User: The target is superoxide dismutase from Dikarya.

Target sequence: MSSGENRTKIELPKLDWAYDALEPHISGKINEIHHKKHHQTYVNGYNAAIESLFAAEAKGDVKAAIAIQQNIKFHGGGHTNHVLFWKTLAPPSQGGGKIPSPDSPLGKQIKEQYGSVENLISITNAKLAGIQGSGWAFLAKNTQNGNTLDVVTTFNQDTLLDPLVPLLAIDAWEHAYYLQYQNVKADYFKAIWNVINWAEAERRFQEA

Starting minibinder: MHFPEDAESFEDQILAVLWDISGAENQALQGYISADEYIEELNDLIEEVEENVDDPDDRDELVSIIEERLAKFERRRRQ

Structure prediction before any mutation:
């Protein structure tokens, strides 16, 4: 089959909660623009970059193929990170903000490595505050090191690659918080933990 | 310079401007553009806002955001 009609395009995911469900911690207006406009741009940009890559390959244009990789990395990373970002968040009515049981596999690992969820949050917020430019912070599991946890930042829209399995993603680009928090990104970093979906982090931690 | 395909509201325009500023800053941090090229890109963005944003109050606020980032960049260079 040689037609592009058989190639699956990525799509904007549906959210598990209404745009205003994270109020007052993340406004419904921010979530709506962030999802409908910014995430959609990453989806469109990735799909367009893949089309351009196929065209370059059909012509044997290796330089064009190389040039397209930056767009694939940026838009593909943006899509990948935002898919997790939406799963990282939940309203309190769906368990958002509820920390893991201290007896759960994730809860035990946090206690062993960080002493408490509160200390893990503090370390994560320090890493978020230290990001130069725009980027992300992740809670990650290292599958080559006994499933130990790490707090890892990425630059731009770079995503995590094996052996790091992301459990939570916090967006530190201004589009994630500016309309509500303006220059006071520390208030955003403080507020977001009230709507973190630790149950999703637990589920991802327990998977292979 | 990039505005989202359908920057329909003022809030959309604010976030579009911030996205372009963040992109230029990230490129400068990666060494893909110089400090002078960063300044040029933000000045080009001001020009784009002045040409494409009809409401004068919205236009002034968007320019003010960009100018604040230029001023911040200049203060950091002096340190």
């Amino acid at each position: 089959m040689s037609s592009g009609e058989n190639r699956t395009k990525i799509e904007l995911p549906k959210l598990d909660w209404a745009y205003d469900a994270l109020e007052p911690h993340i406004s419904g207006k921010i979530n709506e623009i962030h999802h409908k406009k910014h995430h959609q741009t990453y989806v469109n940009g990735y799909n367009a970059a893949i089309e351009s890559l196929f065209a370059a390959e059909a012509k044997g244009d290796v330089k064009a193929a190389i040039a397209i990789q930056q767009n694939i990395k940026f838009h593909g990373g943006g899509h990948t990170n935002h898919v997790l970002f939406w799963k990282t968040l939940a309203p309190p009515s769906q368990g958002g903000g509820k920390i893991p049981s201290p007896d759960s596999p994730l809860g035990k690992q946090i206690k062993e490595q960080y002493g408490s969820v509160e200390n893990l949050i503090s370390i994560t917020n320090a890493k978020l505050a230290g990001i130069q430019g725009s980027g992300w912070a992740f809670l990650a599991k290292n599958t080559q090191n006994g499933n130990t946890l790490d707090v890892v930042t990425t630059f731009n829209q770079d995503t995590l690659l094996d052996p790091l399995v992301p459990l939570l993603a916090i967006d530190a680009w201004e589009h994630a918080y500016y309309l509500q928090y303006q220059n006071v990104k520390a208030d955003y970093f403080k507020a977001i933990w009230n709507v973190i979906n630790w149950a999703e982090a637990e589920r991802r931690f327990q998977e292979a | 310079m990039h505005f989202p395909e359908d920057a329909e509201s003022f809030e959309d325009q604010i976030l579009a401007v911030l996205w372009d500023i963040s992109g230029a800053e990230n490129q400068a941090l990666q060494g893909y553009i110089s400090a002078d090229e960063y300044i040029e890109e933000l000045n080009d963005l001001i020009e784009e806002v002045e040409e494409n944003v009809d409401d004068p109050d919205d236009r002034d606020e968007l320019v003010s955001i960009i100018e604040e980032r230029l001023a911040k960049f200049e203060r950091r260079r002096r340190q």

Advisor: Every structure and binding verdict here is a prediction from modeling, not a measurement.

User: Evaluate R to I at binder position 69: better binder, worse binder, or equivalent?

Advisor: A far worse binder, by prediction. R69, on helix 3, forms a salt bridge with target E174. Isoleucine has no charge to offer, and the mutant finds no reliable placement on the target.

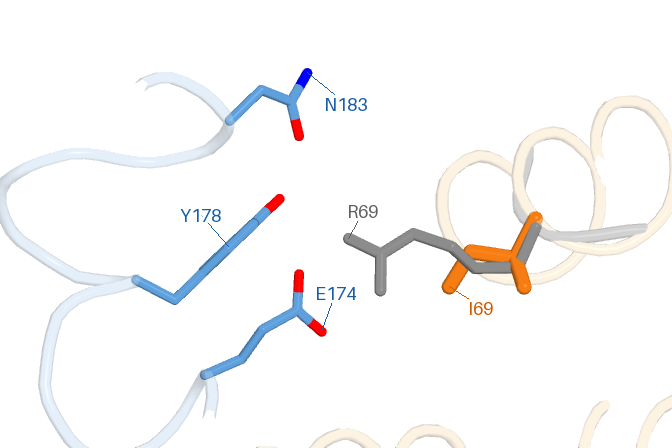
R to I at position 69, overlaid on the earlier pose near E174, Y178 and N183, with the old side chain gray, the new orange and target residues blue. Here and below, any dashes link polar atoms that lie close in one sampled model; a bond that most other predictions lack is treated as absent in the text.

User: Suppose I to V at position 14 were present. Would this become a poorer binder?

Advisor: No, it is predicted to be about as good. The smaller valine still reaches target Y178 and L179 from helix 1. The starting design remains the current lead.

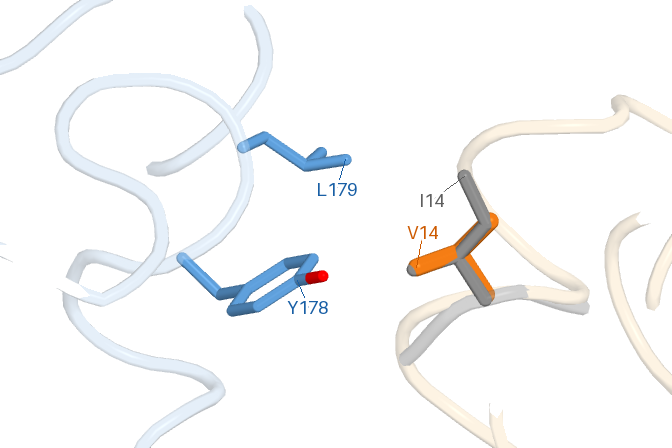
I to V at position 14, beside target Y178 and L179.

User: With D to R at position 12, would the binder lose grip?

Advisor: Yes, its predicted grip loosens greatly. D12, on helix 1, only grazes target I33 and K37, yet the mutant has no dependable pose. A positive charge near K37 may be repelled.

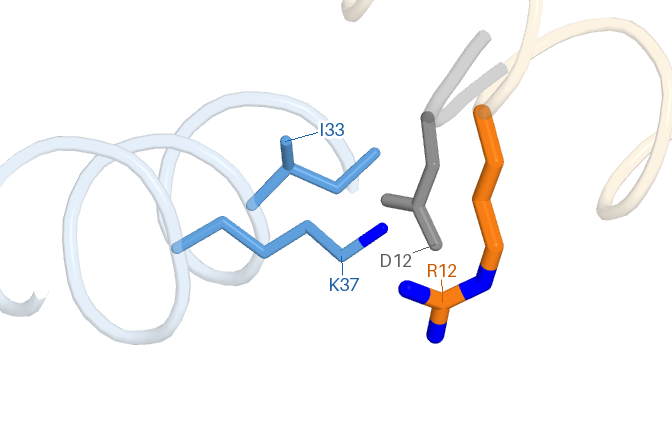
D to R at position 12, beside target I33 and K37.

User: Is binding impaired by R to T at position 69?

Advisor: Yes, predicted binding is severely impaired. Short, neutral threonine makes no lasting target contact, and a new contact between binder E25 and target G133 does not compensate. Both replacements of R69 point to the importance of its bridge to E174.

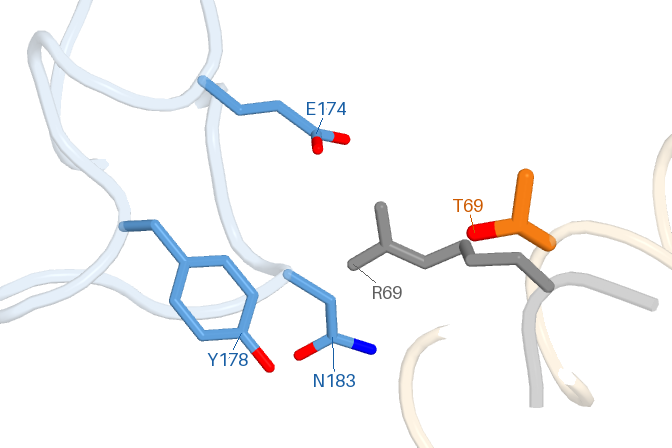
R to T at position 69, near target E174, Y178 and N183.

User: Does E to K at position 25 represent an improvement?

Advisor: Yes, a predicted improvement, and this mutant becomes the current lead. E25, on helix 1, just brushes target G133, while lysine has no consistent target contact, so the contacts leave the gain unexplained.

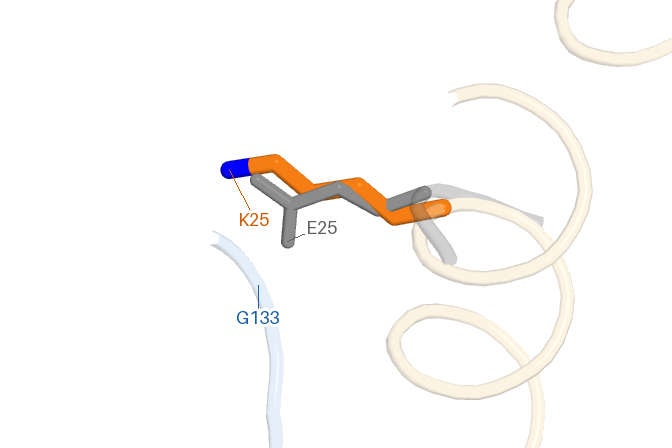
E to K at position 25, near target G133.

User: Does the current lead bind better with W to E at position 19?

Advisor: Yes, it is predicted to bind better, and the change is kept. From helix 1, tryptophan lies against target H38, T41, Y42, F74, W173 and H175, with a hydrogen bond to Y42. Glutamate covers less, touching H38 and W173, but hydrogen-bonds to both Y42 and H175. This pocket's polar groups may suit a carboxylate better than a bulky ring.

Elsewhere, binder R69 gains a hydrogen bond to target N183, binder L29 meets target Q132, and binder L15 leaves target H175.

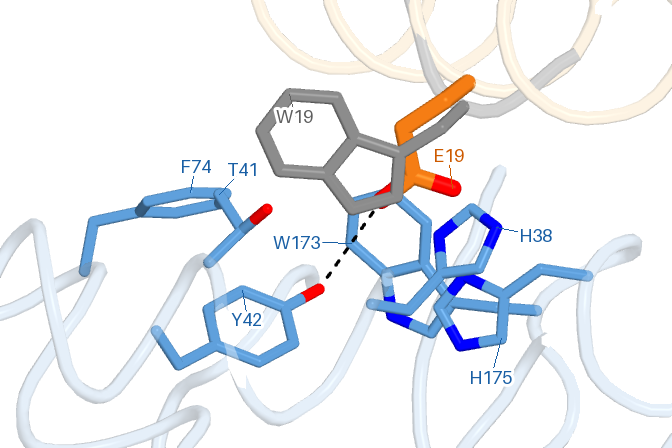
W to E at position 19, among target H38, T41, Y42, F74, W173 and H175.

User: Evaluate N to Q at position 26: better, worse, or equivalent?

Advisor: Worse, by prediction. N26, on helix 1, hydrogen-bonds to target N156 and the S134 backbone and rests against F155. Glutamine keeps only a touch on N156, probably because its extra length misplaces the amide. Binder E19 also loses its bond to target Y42, and binder S22 its contact with target W173, despite new contacts from binder L15 and K25.

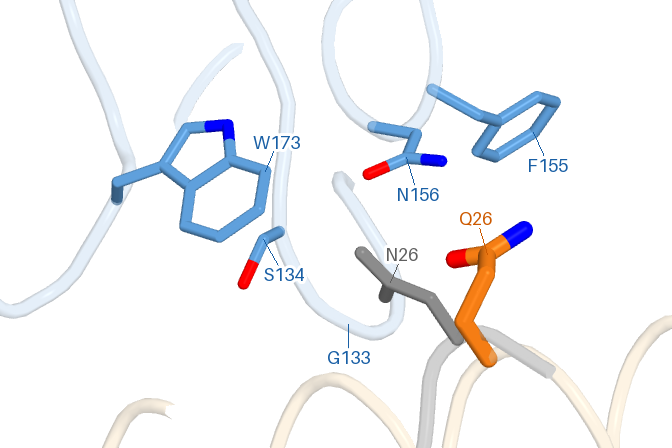
N to Q at position 26, near target G133, S134, F155, N156 and W173.

User: Suppose P to N at position 4 and S to T at position 34 were present. Would this be a poorer binder?

Advisor: No, predicted binding is about as good as before. Both are loop positions that make no persistent target contact with either residue. The current lead stands.

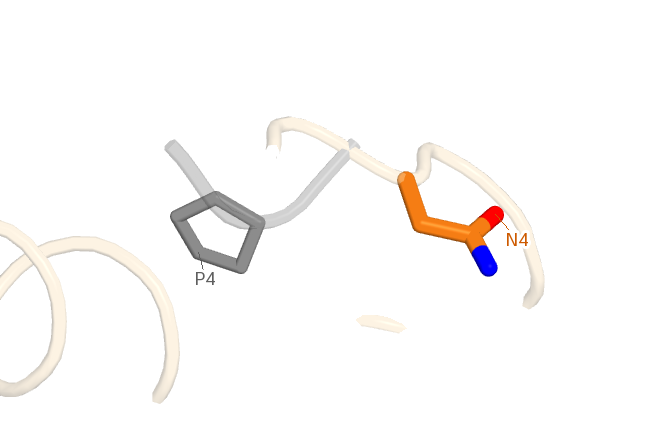
P to N at position 4, with the old binder overlaid on the new pose and no target residue close enough to draw.

User: With L to M at position 15 and I to L at position 65, would it lose grip?

Advisor: No, its predicted grip tightens, and both changes enter the current lead. On helix 1, flexible methionine keeps leucine's contacts with target I33 and L179 and extends to H38 and H175. Position 65, on helix 3, only skims target Y178 either way. Binder S22 loses its hydrogen bond to target S134, and binder L29 its contact with target Q132. Neither change can be credited alone.

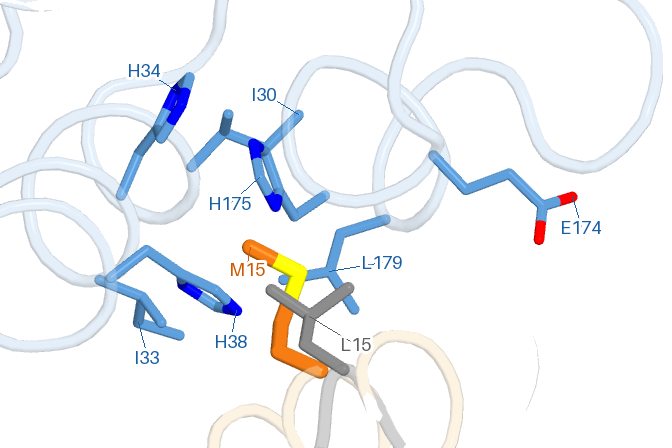
L to M at position 15, among target I30, I33, H34, H38, E174, H175 and L179.

User: Is binding impaired by A to Y at position 7?

Advisor: No, predicted binding is preserved. Neither side chain settles against the target from this loop, so the current lead keeps alanine.

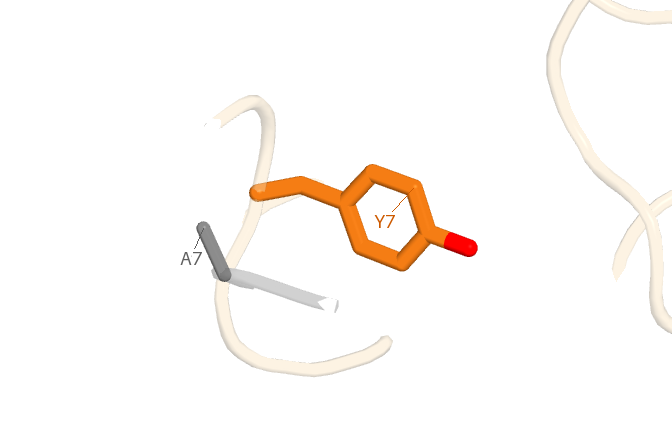
A to Y at position 7, with no target residue close enough to draw.

User: Do E to R at position 11 and E to M at position 19 represent an improvement?

Advisor: No, a large predicted regression, with no trustworthy pose. E11, on helix 1, lies against target K29 and L179, and arginine may be repelled by that lysine. Methionine cannot reproduce E19's hydrogen bonds to target Y42 and H175. Either or both could be responsible.

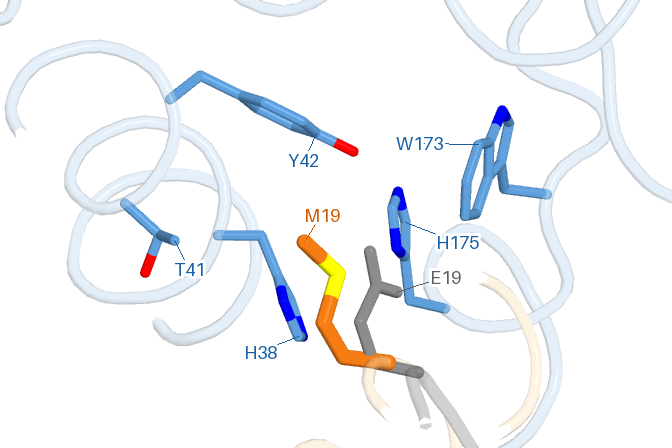
E to M at position 19, among target H38, T41, Y42, W173 and H175.

User: Does it bind better with E to I at position 19 and N to Q at position 26?

Advisor: No, it is predicted to bind far worse, and its placement is uncertain. Isoleucine cannot hydrogen-bond to target Y42 or H175, and glutamine alone already gives up the bonds to target S134 and N156 in an earlier lead. Disturbing both polar sites plausibly compounds the damage.

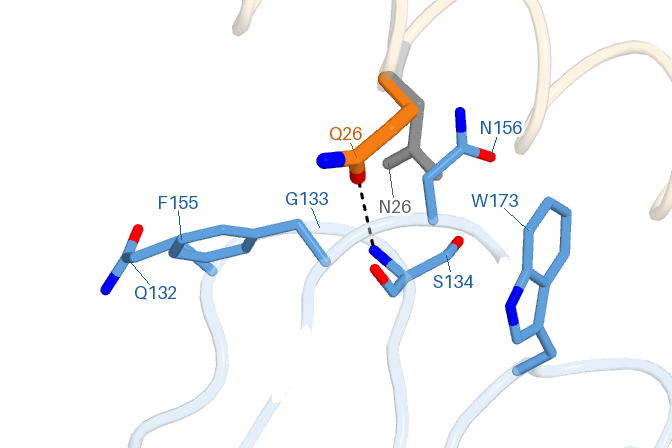
N to Q at position 26, near target Q132, G133, S134, F155, N156 and W173.

User: Evaluate L to M at position 29 with R to T at position 69: better, worse, or equivalent?

Advisor: Worse, by prediction. Methionine on helix 1 keeps leucine's contact with target F155 and adds Q132 and G133, while binder S22 gains a hydrogen bond to target E174. Threonine, however, forfeits the salt bridge to E174, the likelier cause given its effect on the starting design.

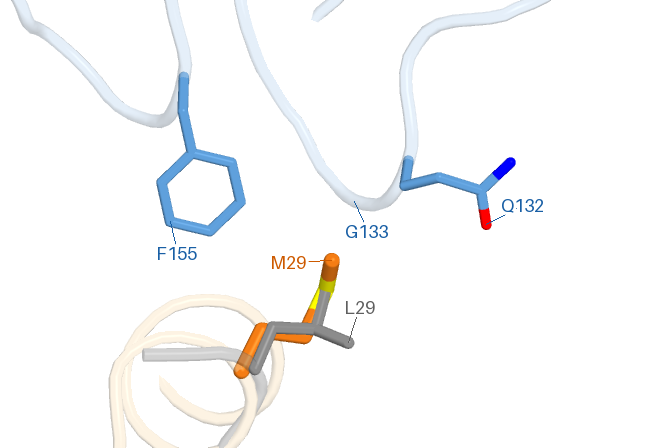
L to M at position 29, beside target Q132, G133 and F155.

User: Suppose M to L at position 15 and Y to N at position 32 were present. Would this be a poorer binder?

Advisor: No, it is expected to be about as good, and the current lead stays. Leucine holds target I33 and L179 but releases H38 and H175. The loop asparagine loses tyrosine's faint touch on target Q70. Meanwhile, binder L18 and L29 pick up target E174 and Q132, respectively. Methionine's longer reach therefore looks dispensable, though the paired change clouds that inference.

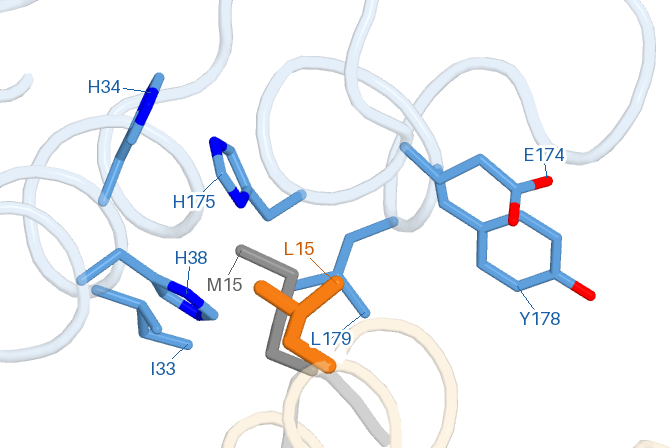
M to L at position 15, among target I33, H34, H38, E174, H175, Y178 and L179.

User: With L to V at position 18, would it lose grip?

Advisor: No, its predicted grip stays about the same. Valine on helix 1 retains target Y178 and adds E174, and binder L65 now sits against Y178 too. These extra contacts bring no clear gain, so leucine stays.

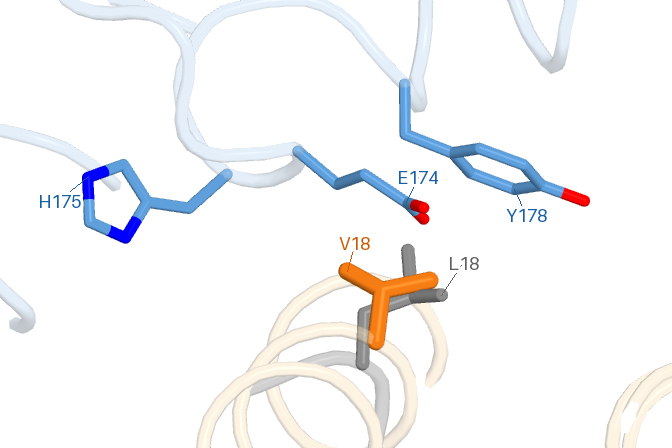
L to V at position 18, near target E174, H175 and Y178.

User: Is binding impaired by E to H at position 11 with E to Q at position 19?

Advisor: Yes, predicted binding is impaired. Histidine keeps target L179 but loses K29. Glutamine preserves E19's contacts, including the hydrogen bonds to target Y42 and H175. The lost lysine contact or either missing negative charge could account for the decline.

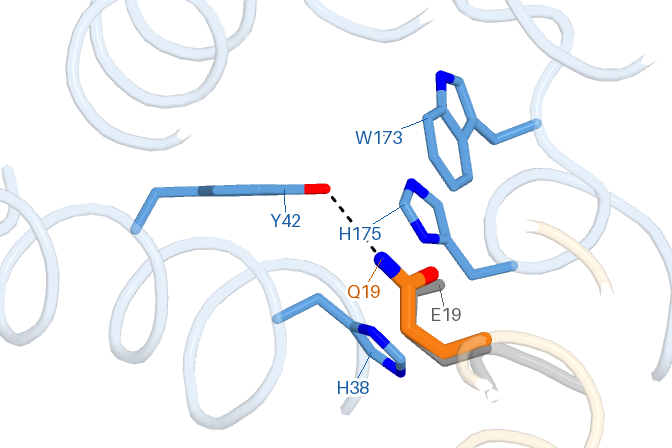
E to Q at position 19, among target H38, Y42, W173 and H175.

User: Which design is best overall, and what does this target want?

Advisor: The best carries L to M at position 15, W to E at 19, E to K at 25 and I to L at 65. It is predicted to bind far better than the start, with a confidently modeled interface.

Final sequence: MHFPEDAESFEDQIMAVLEDISGAKNQALQGYISADEYIEELNDLIEEVEENVDDPDDRDELVSLIEERLAKFERRRRQ

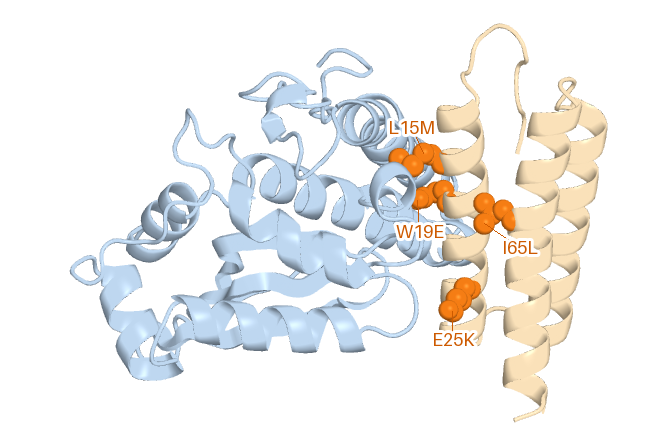
The final complex, with the target pale blue, the binder pale orange and side chains that differ from the start as orange spheres.

The predictions favor a helix 1 face that combines hydrophobic contact with well-placed polar groups, supported by arginine at binder position 69 pairing with target E174. They prefer glutamate to tryptophan at 19, bonding to target Y42 and H175, and asparagine to glutamine at 26, bonding to target S134 and N156. Lysine beats glutamate at 25 for unclear reasons.

Aliphatic side chains at binder positions 14, 15 and 18 cover target I33, Y178 and L179, with some freedom in size, while binder L29 and Q30 meet target F155. Acidic binder residues E8, E11 and D12 lie near target K37 or K29. Binder loop positions 4, 7, 32 and 34 tolerate the changes tried.

The predictions argue against losing R69, lengthening N26 or placing arginine at 12. Replacing E11 or putting an aliphatic residue at 19 also looks risky, though that evidence comes only from paired changes.